# Substitutions in a minibinder against a Hymenolepididae GST C-terminal domain-containing protein

The target was a GST C-terminal domain-containing protein from Hymenolepididae, possibly a single domain of it.

Target sequence: MNSKDLQLLKMGEEQAYLIPKSDYELALQLQYLEWKDKFLSQQGDKKSQRILLNQLSEDMISKTFLSGCNLRVIDLVIAEIIQEHVQNLSFDEKESLHGLLRWYSTVQKHQPCLVAIPFQRTKIY

Starting binder: MPESIPERIGRLLKEVARLSERIAEAAARDPNSPEVKELREELADVLEELLRANIEYVREARRNQ

Computed backbone of the complex, before any changes:
Amino acid sequence: MNSKDLQLLKMGEEQAYLIPKSDYELALQLQYLEWKDKFLSQQGDKKSQRILLNQLSEDMISKTFLSGCNLRVIDLVIAEIIQEHVQNLSFDEKESLHGLLRWYSTVQKHQPCLVAIPFQRTKIY
Amino acid sequence: MPESIPERIGRLLKEVARLSERIAEAAARDPNSPEVKELREELADVLEELLRANIEYVREARRNQ
């Protein structure tokens, strides 16, 4: 095995934690994939998409990650899909979605290369 | 030779790691570049493929019970 193959194997192993470990986590993964499909199907309907973001924010008040205590692939997928919407939220809207934004910030902190867009900074120039 | 579901998951995890490194390198030069945006879109596709492969894996396991 050459050094490139060893590096790729090592890199793949470092990401293996992203795979759900239990049937419960798999069920949540499927549930949030359904949420994703609904969210994307409402492209252009900002009110409907906001209702779905509100629902997600409520879900996240009591959890660290979508599957519970551990970062999984579903967190990265959902964060990628909504990052444009999160970036465009006003200050007041961000206050109403605090569960969602706390979760988003946590995911970004753990995987900054994969979810790279920070919260919009509100500065007066 | 057709790729098994576990082999596909392993391959996709390696792609996640490889794309993460490429994104980090490109973002160090210019975080707003079209290259960074394209790499993140590619990563999003790989992540979704990984989720679907995992779902397929669970379905196969249930059919063998």

Nothing was measured in the lab: every structure was predicted, and every outcome was judged from the computed interface.

## L51E

L51E, in the binder's second helix, ranked worse than the starting design, which remained the template. The leucine had nestled among target Q29, L33, V73, I74 and V77. With glutamate there, the binder could not be placed reliably, probably because this largely hydrophobic patch was a poor home for a charge.

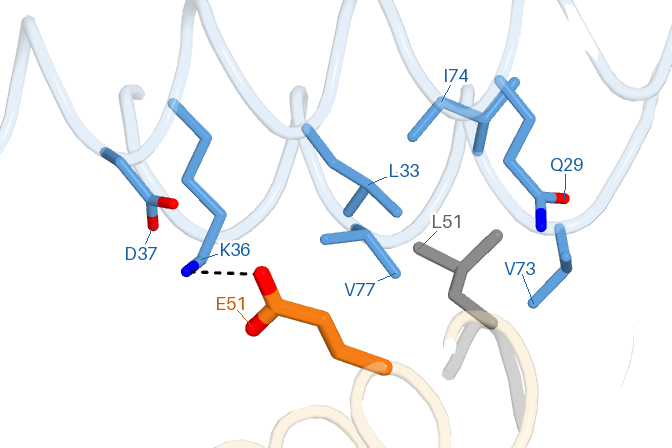
Binder L51E near target Q29, L33, V73 and V77, with the old side chain gray, the new one orange and target residues blue. Throughout, dashed lines are the polar contacts of just the one model drawn; only those that persist from model to model count as bonds in the text.

## R40W and I55L

Predicted affinity fell when R40W and I55L were combined in helix 2. Binder R40 had touched target A116, and I55 had rested on target L30. The variant had no dependable docking geometry, so the bulky indole and the altered branching both remained suspects.

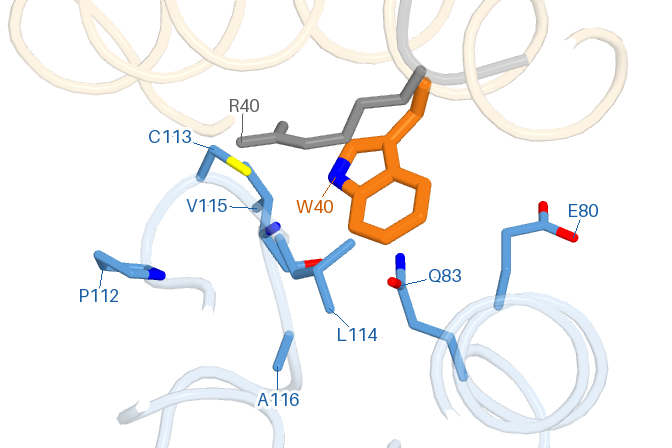
Binder R40W with target E80, Q83 and P112 through A116.

## L13F and N54L

Pairing L13F in helix 1 with N54L in helix 2 left the ranking essentially unchanged, and the template was retained. Binder L13 had contacted target Q15, A16 and I19, whereas phenylalanine met Q15 and L18. Binder N54 had only grazed the surface, but leucine packed against target P20 and V73. The binder also shifted, its R40 gaining a salt bridge to target E80 while contacts with target L9, M11 and L114 were lost. Gains and losses may have cancelled.

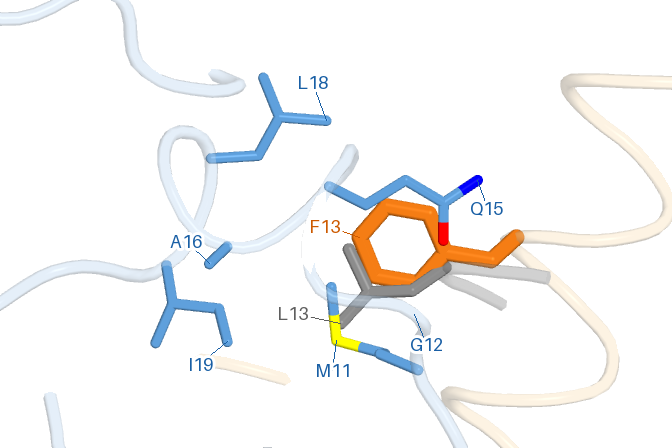
Binder L13F with target Q15, A16, L18 and I19.

## L13M

The modelled interface deteriorated with L13M alone. No well-defined complex emerged to show what replaced the leucine's contacts with target Q15, A16 and I19. Methionine is also hydrophobic, so its shape or greater flexibility may have been the difficulty.

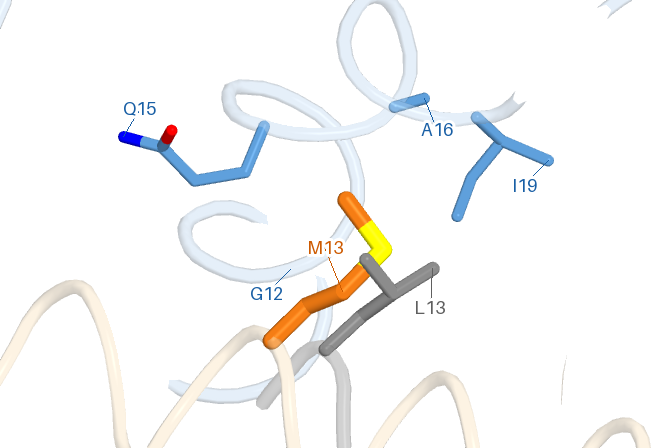
Binder L13M beside target G12, Q15, A16 and I19.

## S20W and L47T

A variant carrying S20W in helix 1 and L47T in helix 2 ranked worse, and its placement was uncertain. Binder S20 had brushed target C113 and L114, while binder L47 had covered target V73 and L76. Tryptophan may have been too large, or threonine too short and polar for its aliphatic neighbours.

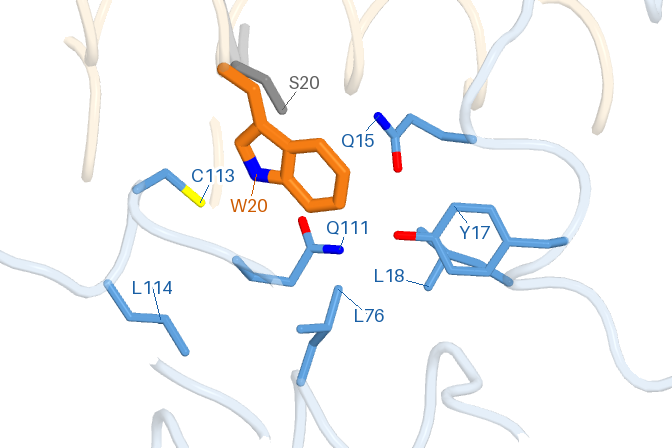
Binder S20W with target L18, Q111, C113 and L114.

## A24G and L47V

Together, A24G and L47V lowered predicted affinity. Binder A24, in helix 1, had made only glancing contact with target C113. Glycine could have loosened that helix, or valine could have fallen short of target V73 and L76, but there was no trustworthy complex in which to check.

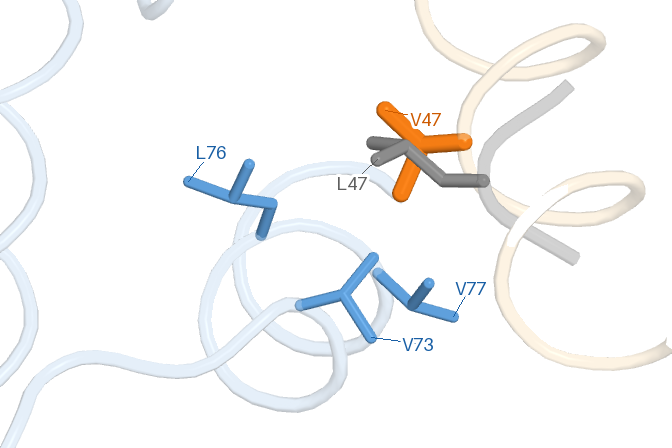
Binder L47V facing target V73, L76 and V77.

## L13A and L50F

L13A with L50F also ranked below the template, yielding no convincing binding mode. The two binder leucines had converged on target I19 from different helices, with L50 also reaching target V73. Trimming one and enlarging the other plausibly upset that shared packing.

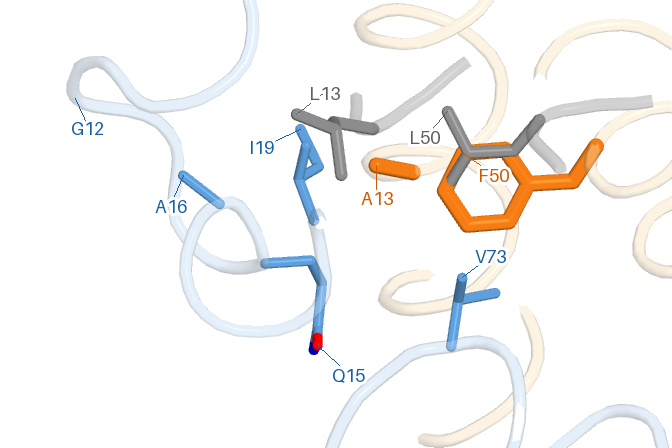
Binder L13A and L50F around target Q15, A16, I19 and V73.

## A44L and L51A

With A44L and L51A, both in helix 2, the modelled interface improved, and this variant became the template. Binder A44 had lacked a consistent partner, but leucine reached target V77 and I81. Binder A51 gave up target V73, I74 and V77, kept Q29 and L33, and made a backbone hydrogen bond to Q29.

Elsewhere, binder R40 formed a salt bridge with target E80, binder E48 settled against target V77, and binder A17 met target Q15, although binder L43 left target L114. Moving bulk along the helix may have seated it better, but neither substitution was tested alone.

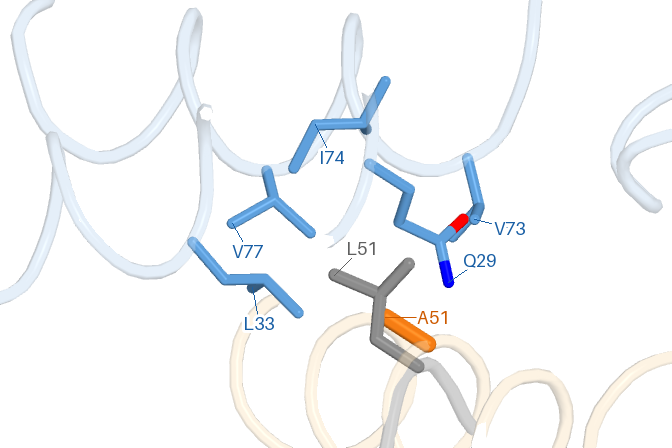
Binder L51A among target Q29, L33, V73, I74 and V77.

## A17N

Predicted affinity fell sharply with A17N in helix 1. The alanine had lain against target Q15, and the variant could not be docked with confidence. A larger, polar amide probably did not fit where the helices came close.

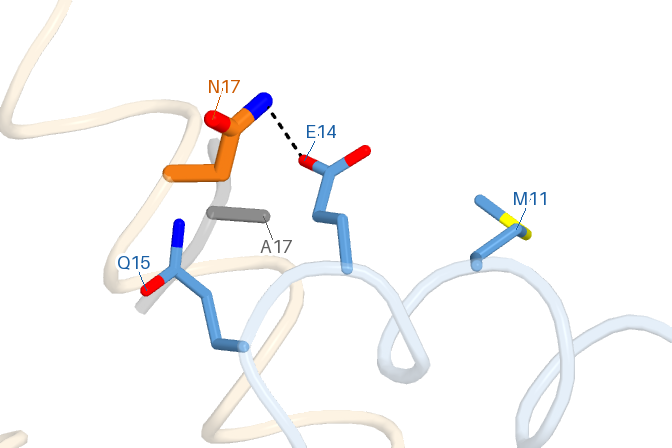
Binder A17N near target M11, E14 and Q15.

## R40L

R40L ranked far worse than the template. The arginine had paired with target E80 and hydrogen-bonded to target Q83, and a leucine side chain can do neither. The binder's position became ill-defined, suggesting that these polar links had helped anchor helix 2.

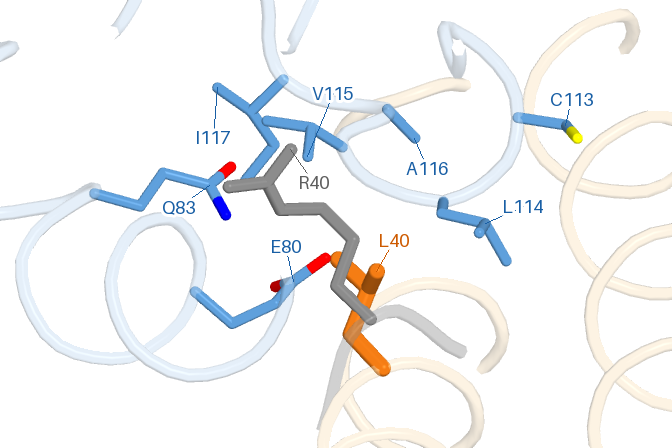
Binder R40L with target E80, Q83, C113 and V115.

## A17G

A17G raised predicted affinity and was carried forward. Where alanine had pressed on target Q15, glycine only skimmed target M11 and Q15, and binder I9 lost its contact with target I19. These losses did not explain the gain, though the asparagine result likewise suggested that space here was tight.

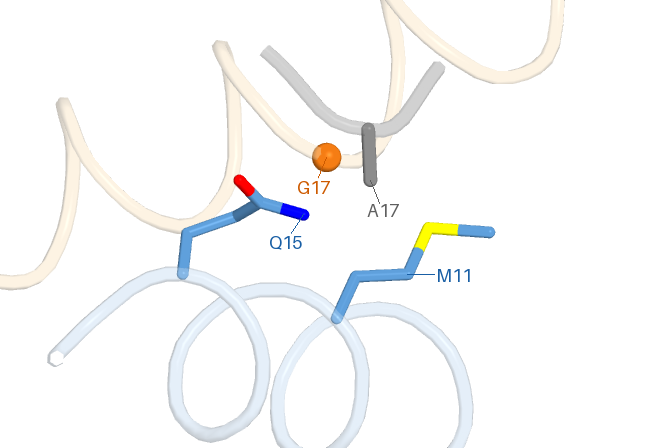
Binder A17G opposite target M11 and Q15.

## L47M

On the new template, L47M ranked worse. Methionine kept the leucine's contacts with target V73 and L76 and even added V77, so wider contact did not mean a better fit. Leucine's branched, less flexible side chain may simply have matched this surface more closely.

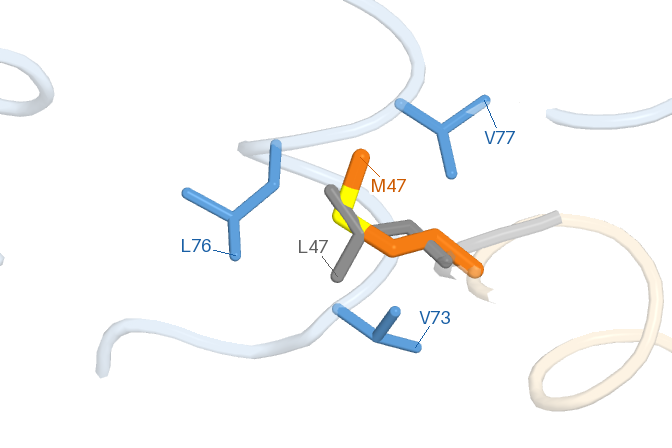
Binder L47M against target V73, L76 and V77.

## K14M and L50N

The modelled interface deteriorated when K14M in helix 1 was joined by L50N in helix 2. Binder residue 14 switched from target L8 to M11, and binder residue 50 kept target V73 but lost I19. Helix 1 gained packing with target L18 and I19 and a hydrogen bond to Q111, while shedding contacts with target M11, Q15 and A16. An amide at the hydrophobic position 50 was a plausible cause, though not an isolated one.

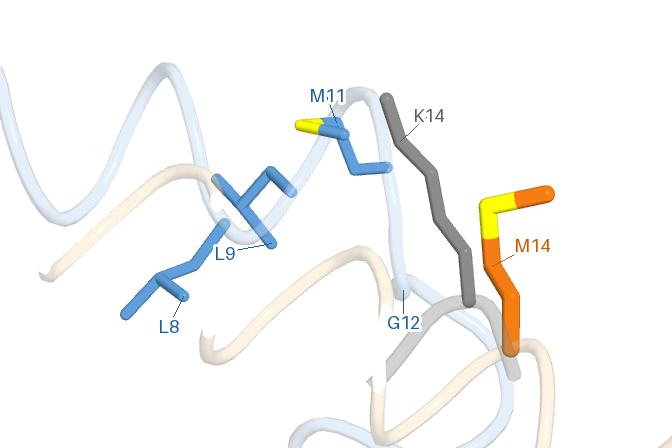
Binder K14M with target L8, L9, M11 and G12.

## K14A and R62K

The combination of K14A and R62K ranked better and became the template. Alanine still touched target L8, as lysine had. Near the end of helix 2, binder R62 had held no lasting contact, whereas K62 just reached target D23. Removing a charge beside a hydrophobic residue, adding a helix-favoring alanine or approaching the aspartate could each have helped.

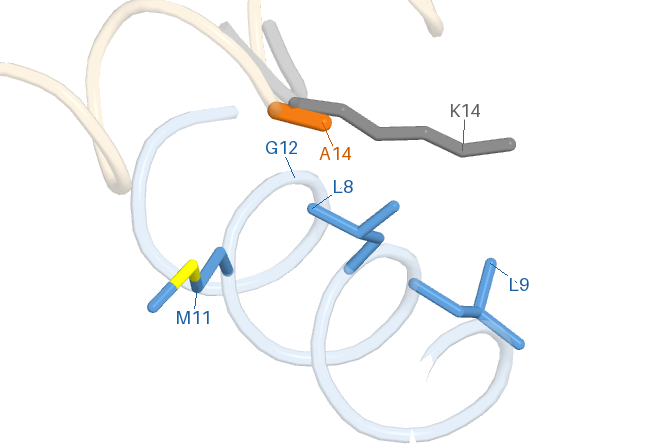
Binder K14A alongside target L8, L9, M11 and G12.

## A51Q and R59V

A51Q and R59V, both in helix 2, brought a large fall in predicted affinity. Glutamine touched target Q29, V73 and V77, but lost alanine's contact with L33 and its backbone hydrogen bond to Q29. Valine gave up the arginine's faint contact with target L30. Binder L50 also parted from target V73, and binder N54 from target P20. The longer polar residue at 51 may have wedged the helix away, although R59V could have contributed.

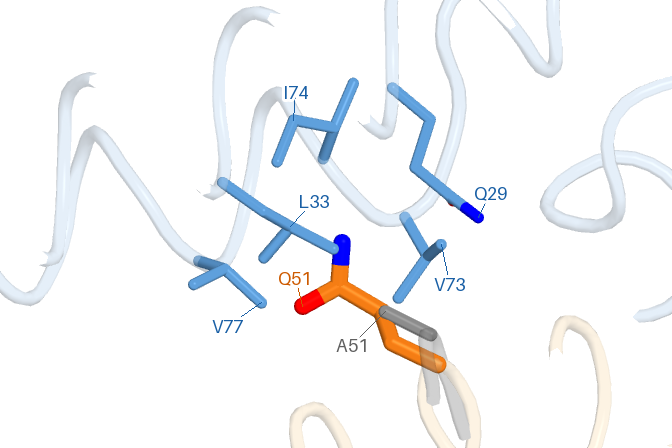
Binder A51Q with target Q29, L33, V73 and V77.

## L43Y

The modelled interface improved greatly with L43Y in helix 2, and the substitution was kept. Leucine had scarcely reached target C113, whereas tyrosine lay against both C113 and E80. Its broad ring probably filled unused space, with the hydroxyl suiting the partly polar surroundings.

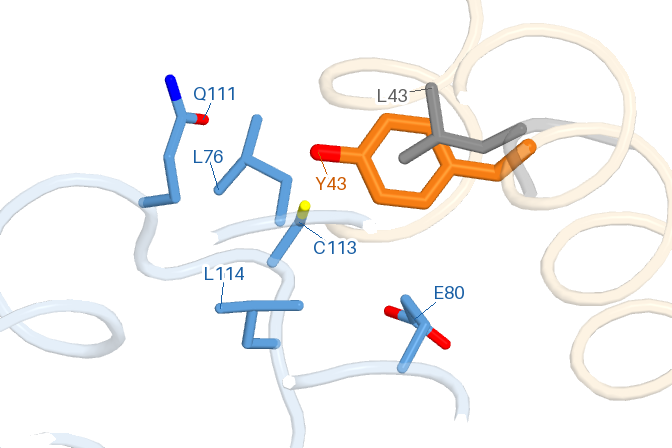
Binder L43Y near target L76, E80, Q111 and C113.

## The resulting design and what the target favors

The best design overall carried K14A, A17G, L43Y, A44L, L51A and R62K. It ranked far better than the start, with a confidently predicted interface.

Final binder: MPESIPERIGRLLAEVGRLSERIAEAAARDPNSPEVKELREEYLDVLEELARANIEYVREAKRNQ

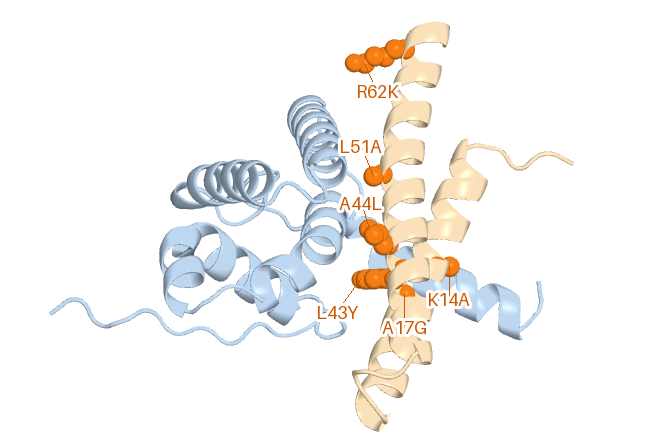
The final complex, with the target pale blue, the binder pale orange and side chains that differ from the start as orange spheres.

The predictions favored an aliphatic core, with binder L13 on target Q15, A16 and I19, and binder L44, L47 and L50 across target I19, V73, L76, V77 and I81. Binder I55 and V58 extended this packing to target L26 and L30. Around target E80 and C113, the preference was for tyrosine at binder position 43 and a salt-bridging arginine at 40. Binder E48, R52 and K62 formed further salt bridges with target K36, D37 and D23, respectively, though their individual value was untested.

Small residues were favored at the binder's other key sites: glycine at 17 and, on evidence from paired substitutions only, alanine at 14 and 51. The predictions argued against asparagine at 17, leucine at 40, methionine at 13 or 47, and glutamate at 51. Less certainly, they also disfavored shortening L47 or placing polar amides at 50 and 51.